Target, a DUF3775 domain-containing protein from Rhodobacterales: MLDISLAKIVRVIALAREYGSDGVSTRRYISELNEDEQSSLVALMWVGRGSYAPDDIEEARRLAVAEHTAPTETYLGGEPQLADMLEDGLDAMEINVADAEDHLRERP

Starting antibody Fv: VH: QVQLVQSGAEVKKPGASVKVSCKASGYIFDYHRIHWVRQAPGQGLEWMGEILPLDDKTNYNEKFNTRVTMTRDTSTSTVYMELSSLRSEDTAVYYCVLIGKFGYDPGSSYWGQGTTVTVSS VL: DIQLTQSPSFLSASVGDRVTITCSASTSIKALEWYQQKPGKAPKLLIYTISKLQSGVPSRFSGSGSGTEFTLTISSLQPEDFATYYCHQFLVKFLTFGQGTKLEIK

A model of the two together, with the target as the first chain:
């Protein structure tokens, strides 16, 4: 189970696609997430990259915390395919991105 | 610097058991799985199983499930692979393998030097 | 379980040749490694994450592919390249190897 809302994941994806993974808006948004949300985002990216199976997401999160040495926004910003990997991670976890994108259009 | 150092060669008779050790250094032992891979003479690489030292949980290839036991000693940063009811086809080089700092460093790959186990009557 | 099937199992080639080895996965995968192994030695990582060259590996080695089909290419074969090559896929709990491709001098 991820400790980050789907809405926040989709927001990171949208920012990364619009401004790039290394864009100021993308990095700022990631930096303002709490530690549990940041580690969930890293673990989800690792699942999307193919480094962890979906069933191993908690192990991935534990390692993301234990081996953390750089700011999360810096690490994720250095991945030019961040948006694609996060989407692939959601797909592997069987989370419906289309419903979340509709809700994003309606958000304040 | 990551190192995996294995115990020495073994000669065994059919029906015996063998226990191979793998001493790890240069990384946080508890958080990274150690895999065991063997290679019979002239054959390919065969995955046997893995252990996560943090919680002693194992996952074995079904082929070996009834004969293999993997354990660890966190105080010495050592994993063990024990294979019982040995047969001549178990003659192989046995490797312990660390797939890097999985996640943050997916390109790291560390192999022990190998332990030759010979099973002969 | 993911199965990896390499083709060919044996390849005979001359120094200077371009060689291609293929690896087919039983299901779609996002990451794949290529290993080189010489007799009496542990396997050596060449390519990770499908196409990324490990430090110290000559640029004549390249990897490509997606989905279920992947290739290792050696653009101009050198004497030291005669070895057995394995494709490999890993998840944190599993290692899966292709059966190997032995590359011999013609």
């Amino acid at each position: 189970m991820l400790d980050i809302s789907l809405a926040k994941i989709v927001r990171v994806i949208a920012l990364a696609r619009e401004y790039g993974s290394d864009g100021v808006s993308t990095r700022r948004y990631i930096s303002e997430l709490n530690e549990d949300e940041q580690s969930s985002l890293v673990a989800l990216m690792w699942v999307g990259r193919g480094s962890y199976a979906p069933d191993d997401i908690e192990e991935a999160r534990r390692l993301a915390v234990a081996e953390h040495t750089a700011p999360t926004e810096t690490y994720l910003g250095g991945e030019p395919q961040l948006a694609d990997m996060l989407e692939d991670g959601l797909d592997a976890m069987e989370i419906n991105v289309a419903d979340a994108e509709d809700h994003l259009r309606e958000r304040p | 610097q990551v190192q995996l150092v294995q115990s020495g060669a073994e000669v065994k008779k059919p029906g015996a058991s063998v226990k191979v050790s793998c001493k790890a250094s240069g990384y946080i032992f508890d958080y990274h799985r150690i895999h065991w891979v063997r290679q019979a003479p002239g054959q390919g690489l065969e995955w046997m199983g893995e252990i996560l030292p943090l919680d002693d949980k194992t996952n074995y290839n079904e082929k070996f499930n009834t004969r293999v036991t993997m354990t660890r000693d966190t105080s010495t940063s050592t994993v063990y692979m024990e294979l019982s009811s040995l047969r001549s086809e178990d003659t192989a080089v046995y490797y312990c393998v660390l797939i890097g700092k999985f996640g943050y460093d997916p390109g790291s790959s560390y192999w022990g030097q190998g332990t030759t186990v010979t099973v002969s009557s | 379980d993911i199965q990896l099937t390499q083709s060919p199992s044996f390849l005979s080639a001359s120094v200077g040749d371009r060689v291609t080895i293929t690896c087919s996965a039983s299901t779609s995968i996002k990451a794949l490694e290529w290993y080189q192994q010489k007799p009496g030695k542990a396997p050596k990582l060449l390519i990770y994450t499908i196409s990324k060259l490990q430090s110290g590996v000559p640029s004549r080695f390249s990897g490509s592919g997606s989905g279920t089909e992947f290739t290792l290419t050696i653009s101009s074969l050198q004497p030291e390249d005669f070895a057995t090559y394995y494709c490999h896929q890993f998840l944190v709990k599993f290692l899966t190897f292709g059966q190997g491709t032995k590359l011999e001098i013609k």

The site combines helical target residues, including W46, R49, E59, L63 and E67, with a loop running from G50 to D56. Binder residues are marked HC (heavy chain) or LC (light chain) and numbered sequentially along each chain; unmarked residues belong to the target. All structures and binding outcomes here are computed, not measured. Each trial modifies the incumbent, the best design so far, and is judged against it.

## Trial 1

What does HC P106G + LC L95S, in CDR-H3 and CDR-L3, do to binding?

Prediction: Predicted binding is essentially unchanged. HC P106 rests against R49 and glycine gives that up, while LC position 95 makes no lasting contact either way. Elsewhere, a new salt bridge from HC R33 to D56 and other gains may offset lost LC contacts with Y52 and D56.

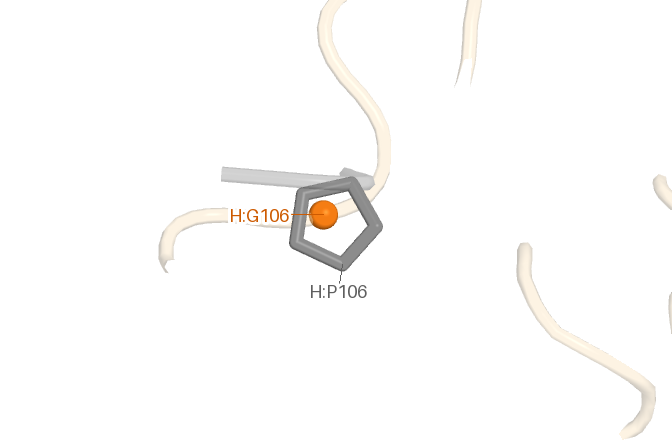
HC P106G, with the old side chain in gray and the new residue in orange; target residues, blue in these close-ups, are too distant to appear. In every panel, a dashed line is a polar contact in that particular model; the discussion ignores those that don't recur across predictions.

## Trial 2

How does LC K93R, in CDR-L3, compare with the incumbent?

Prediction: It ranks about level. Lysine and arginine both lie against D56 and form a salt bridge with it, so either positive side chain appears to serve.

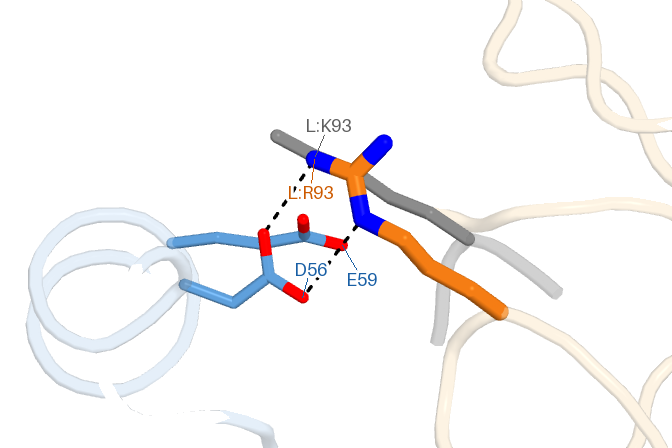
LC K93R with target D56 and E59.

## Trial 3

What follows from HC Y31G in CDR-H1?

Prediction: Predicted binding holds steady. The tyrosine's contact with A66 gives way to a backbone hydrogen bond with R62, suggesting that the ring is dispensable.

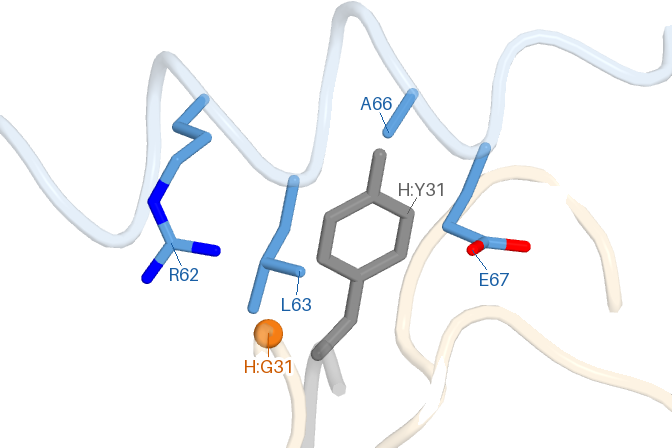
HC Y31G with target R62, L63, A66 and E67.

## Trial 4

How does HC H32G, in CDR-H1, fare?

Prediction: It is predicted to weaken binding. The histidine sits against L63 and E67 and hydrogen-bonds to E67. Glycine has no side chain for either job, a likely reason the variant cannot be placed reliably on the target.

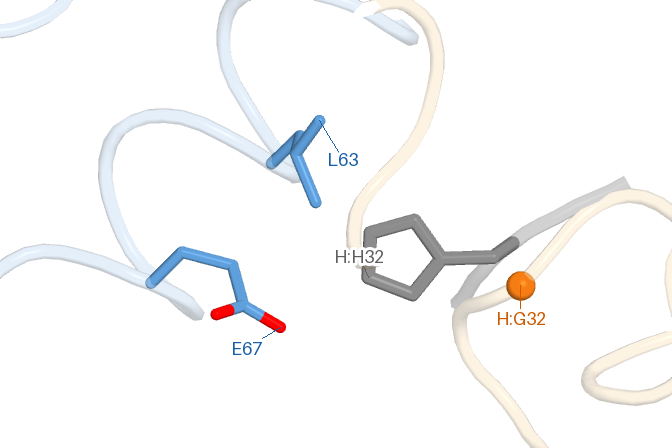
HC H32G, overlaid on the incumbent's pose, with target L63 and E67.

## Trial 5

What is the effect of HC R33N + LC K93N, in CDR-H1 and CDR-L3?

Prediction: Predicted binding is sharply reduced, and the pose becomes uncertain. Short, neutral asparagines cannot reproduce the salt bridges from HC R33 to E59 and LC K93 to D56. This acidic patch probably needs a positive partner, though the trial cannot apportion the loss.

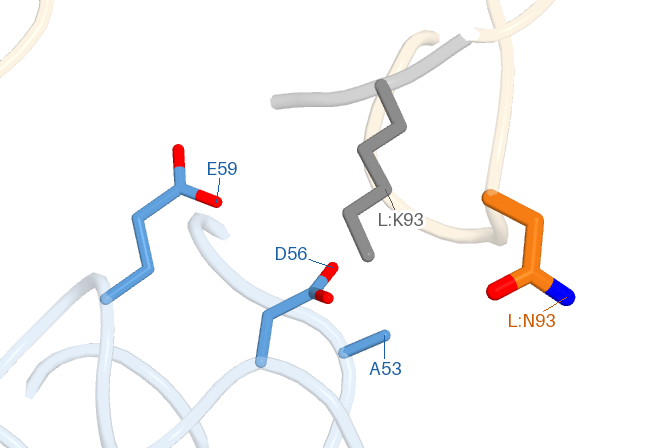
LC K93N, overlaid on the incumbent's pose, with target A53, D56 and E59.

## Trial 6

Where does HC K101H + HC G103W, both in CDR-H3, rank?

Prediction: It ranks alongside the incumbent. HC K101 only grazes E67, whereas histidine meets W46, Y52 and L63 and hydrogen-bonds to R49. The tryptophan trades glycine's backbone hydrogen bond to R49 for one to the E67 backbone, and lies against V42, A64, E67, H68, T72 and Y75. The contacts do not explain why this broader coverage brings no gain.

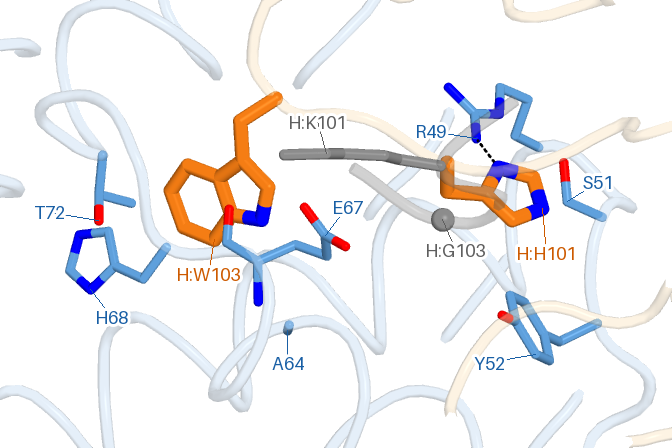
HC K101H + HC G103W with target R49, S51, Y52, A64, E67, H68 and T72.

## Trial 7

What happens with HC L52V in CDR-H2?

Prediction: The variant is predicted to bind far more weakly, with no dependable pose. Leucine merely brushes E59, so direct contact does not account for the drop. Valine, shorter and branched closer to the backbone, may support the loop differently.

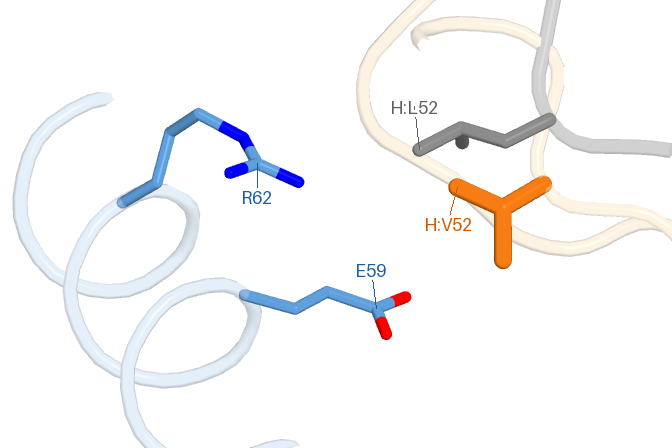
HC L52V with target E59 and R62.

## Trial 8

How does binding respond to HC Y104V in CDR-H3?

Prediction: Predicted binding is about the same. The tyrosine nestles among V42, W46, A64, E67, H68 and Y75 and hydrogen-bonds to the A64 backbone. Valine loses that bond but touches W46, L63 and E67, so a compact nonpolar group apparently suffices.

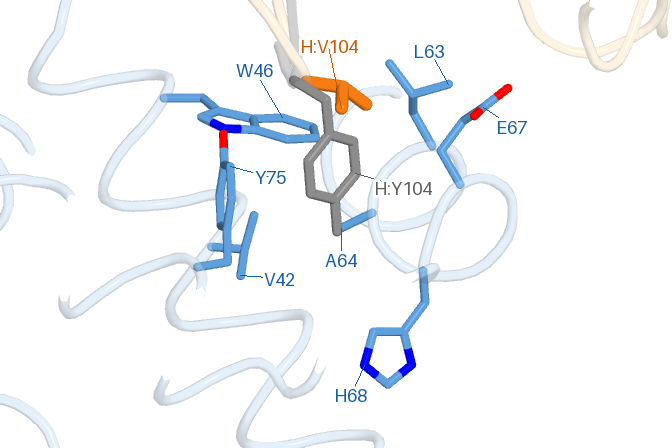
HC Y104V with target V42, W46, L63, A64, E67, H68 and Y75.

## Trial 9

And HC Y104M, at the same position?

Prediction: This substitution is predicted to diminish binding greatly, leaving the pose unresolved. Methionine is nonpolar like valine, so hydrophobicity alone is insufficient. Its flexible chain may fit beside W46 less well than a ring or a compact branch.

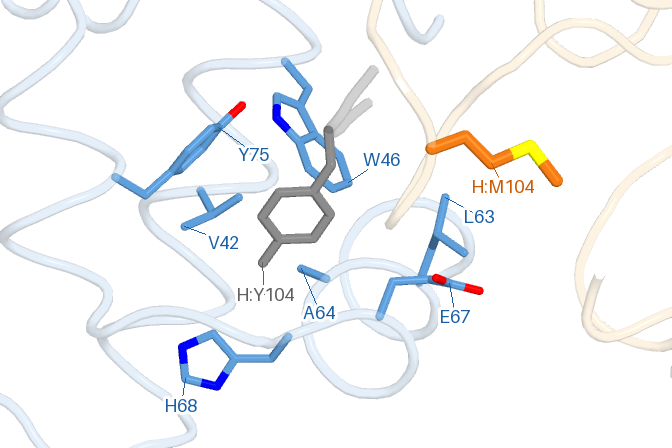
HC Y104M, overlaid on the incumbent's pose, with target V42, W46, L63, A64, E67, H68 and Y75.

## Trial 10

What comes of HC R33Q + HC G103T, in CDR-H1 and CDR-H3?

Prediction: The pair ranks far lower and has no trustworthy placement. Glutamine lacks the charge for the E59 salt bridge, and threonine may constrain the backbone where glycine hydrogen-bonds to R49. Neither is isolated, although trial 5 also points toward HC position 33.

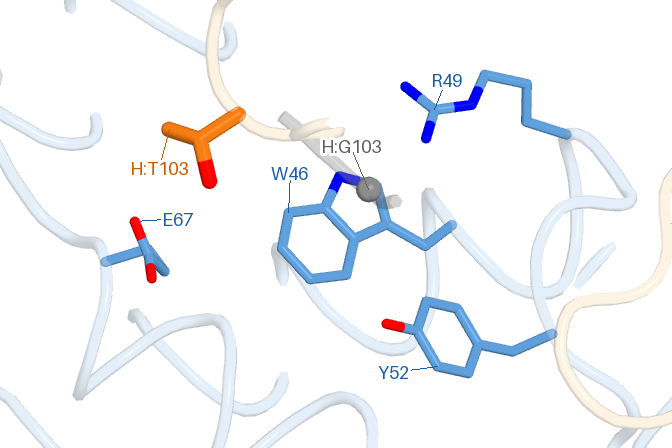
HC G103T, overlaid on the incumbent's pose, with target W46, R49, Y52 and E67.

## Trial 11

How does HC H32G + HC L52S, in CDR-H1 and CDR-H2, perform?

Prediction: Predicted binding is severely reduced, and the binder's position is unclear. The histidine that meets L63 and E67 goes, along with the leucine near E59. The drop exceeds that of HC H32G alone, suggesting that serine, like valine, replaces this leucine poorly.

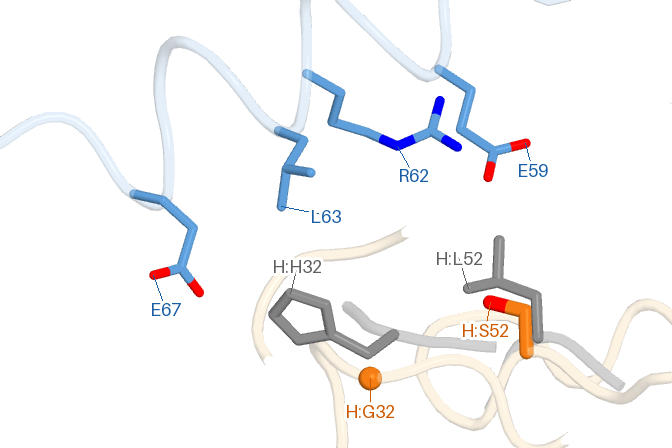
HC H32G + HC L52S, overlaid on the incumbent's pose, with target E59, R62, L63 and E67.

## Trial 12

What does HC K101P do in CDR-H3?

Prediction: It is predicted to strengthen binding and becomes the incumbent. Where lysine skims E67, proline presses its nonpolar ring against W46 and L63, and LC Q89 gains a hydrogen bond to the G50 backbone. Histidine reached W46 and L63 in trial 6 without a net gain, so proline's stiffening of the loop may also matter.

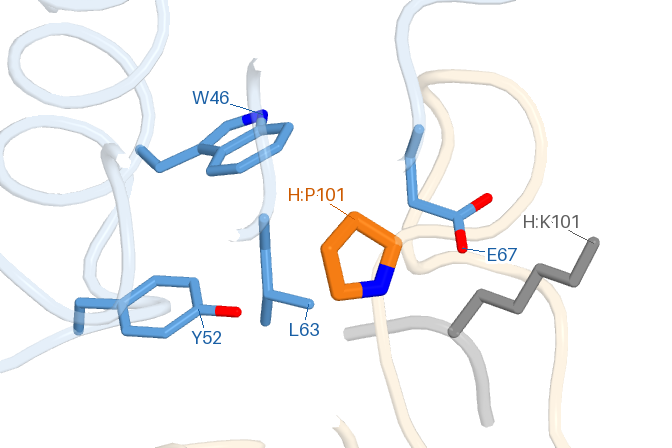
HC K101P with target W46, Y52, L63 and E67.

## Trial 13

What is the result of HC R33K in CDR-H1?

Prediction: The design ranks much lower, without a credible pose. Lysine keeps the charge that pairs with E59, but is shorter and offers fewer hydrogen-bonding options than arginine. In this setting, geometry seems to matter as well as charge.

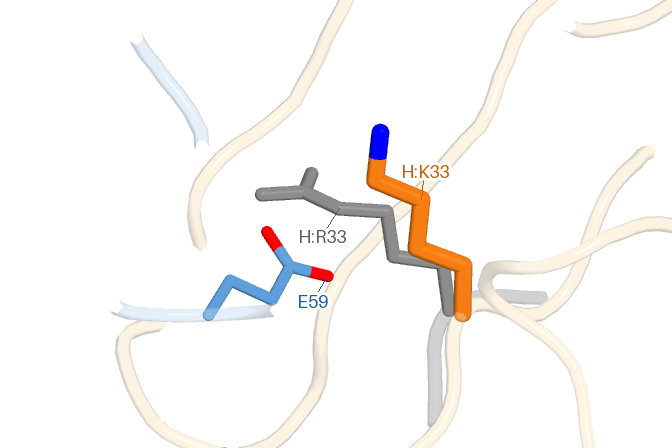
HC R33K, overlaid on the incumbent's pose, with target E59.

## Trial 14

How does LC L91W, in CDR-L3, affect binding?

Prediction: It is predicted to boost binding and is carried forward. Leucine touches S51 and Y52, while the broad tryptophan ring spans G50, Y52, A53, P54 and A92, a surface that plausibly suits a flat, largely nonpolar partner.

The pose also shifts. HC R33 gains a salt bridge to D56, and the HC G103 backbone hydrogen-bonds to W46 and R49. Close contact is lost between HC H32 and E67, HC P101 and W46, and HC Y104 and V42.

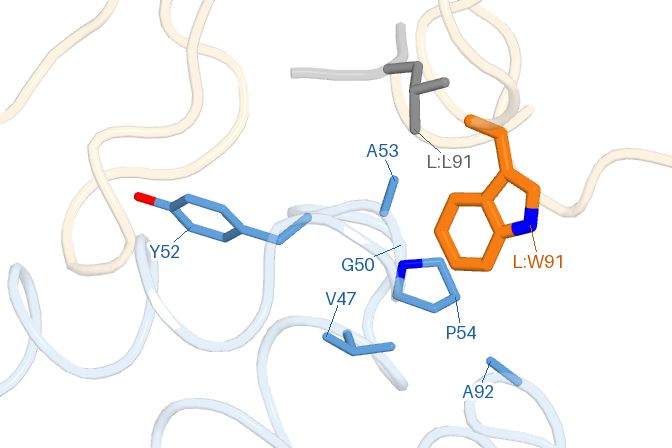
LC L91W with target V47, G50, Y52, A53, P54 and A92.

## Trial 15

Where does HC R33K + HC F102S, in CDR-H1 and CDR-H3, stand?

Prediction: It ranks higher and takes over as the incumbent. Lysine retains arginine's salt bridges to D56 and E59. Serine replaces a phenylalanine that scarcely reaches Y52 and offers its hydroxyl to E67, while LC W91 exchanges Y52 for V47. Unlike in trial 13, lysine is accommodated, perhaps through the shifted pose or the serine. Neither substitution can be credited alone.

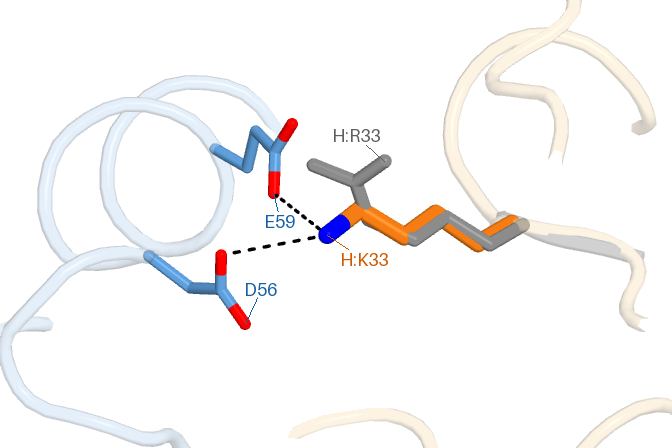
HC R33K with target D56 and E59.

## Trial 16

What follows from HC K33I + HC Y104S, in CDR-H1 and CDR-H3?

Prediction: The pair is predicted to weaken binding drastically, and no pose is well supported. Isoleucine cannot form salt bridges with D56 and E59, and small, polar serine cannot cover the surface around W46 and Y75 as tyrosine does. Either change could be responsible.

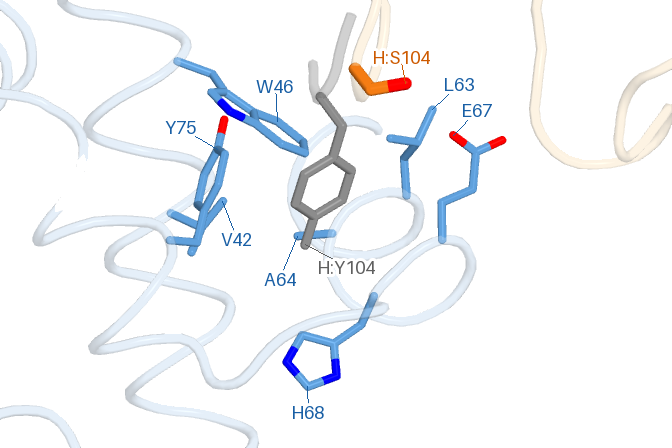
HC Y104S, overlaid on the incumbent's pose, with target V42, W46, L63, A64, E67, H68 and Y75.

## Trial 17

How does LC K30R, in CDR-L1, compare?

Prediction: Predicted binding is effectively unchanged, so the incumbent stays. Arginine keeps lysine's salt bridge with D91, settles against D91 and A92, and hydrogen-bonds to the D88 backbone. The shared charge seems to count for more than these additions.

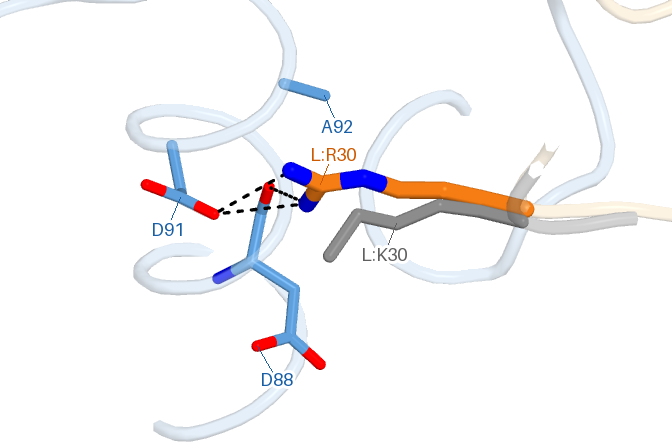
LC K30R with target D88, D91 and A92.

## Trial 18

What is the effect of HC P106E + LC K30R, in CDR-H3 and CDR-L1?

Prediction: This variant is predicted to bind more tightly and becomes the incumbent. Glutamate preserves proline's contact with R49 and adds a salt bridge to it, while arginine pairs with D91 and touches A92. The HC S102 backbone also gains hydrogen bonds to R49 and the S51 backbone. Since LC K30R alone makes little difference, the glutamate probably drives the gain, though it is untested without the arginine.

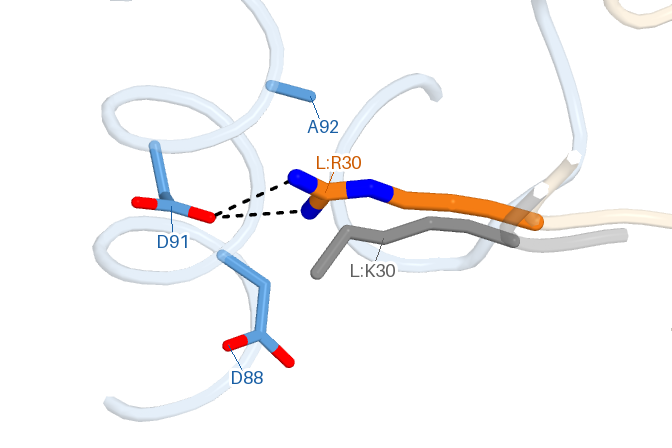
LC K30R with target D88, D91 and A92.

## The resulting design

The best design carries HC R33K + HC K101P + HC F102S + HC P106E + LC K30R + LC L91W. It ranks far above the start, and its interface is modelled with confidence.

Final sequence: VH: QVQLVQSGAEVKKPGASVKVSCKASGYIFDYHKIHWVRQAPGQGLEWMGEILPLDDKTNYNEKFNTRVTMTRDTSTSTVYMELSSLRSEDTAVYYCVLIGPSGYDEGSSYWGQGTTVTVSS VL: DIQLTQSPSFLSASVGDRVTITCSASTSIRALEWYQQKPGKAPKLLIYTISKLQSGVPSRFSGSGSGTEFTLTISSLQPEDFATYYCHQFWVKFLTFGQGTKLEIK

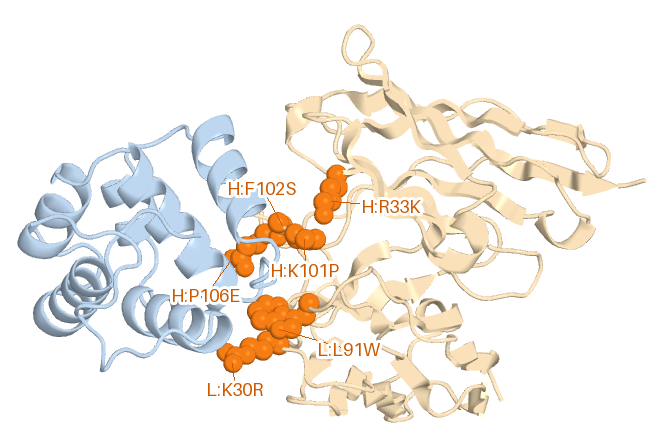
The final complex, with the target pale blue, the binder pale orange and side chains that differ from the start as orange spheres.

## What this target wants

The predictions favor matching the target's charges: a positive side chain at HC 33 facing E59, and glutamate at HC 106 facing R49. Arginine at HC 33 is the safer choice in the starting pose, with lysine succeeding only alongside later changes. Lysine and arginine serve about equally at LC 30, near D91, and at LC 93, near D55 and D56.

They also favor well-shaped nonpolar groups: tryptophan at LC 91 across the G50 to P54 loop, proline at HC 101, which ends up against Y52, and tyrosine or valine at HC 104 beside W46. Histidine at HC 32 supplies a hydrogen bond to E67, and the backbone of HC S102 and HC G103 engages R49.

The changes to avoid, on these predictions, are glycine at HC 32, shortening HC L52 and methionine at HC 104. Neutral residues at HC 33 and serine at HC 104 are suspect too, though tested only in combination. Added contacts alone do not reliably improve predicted binding.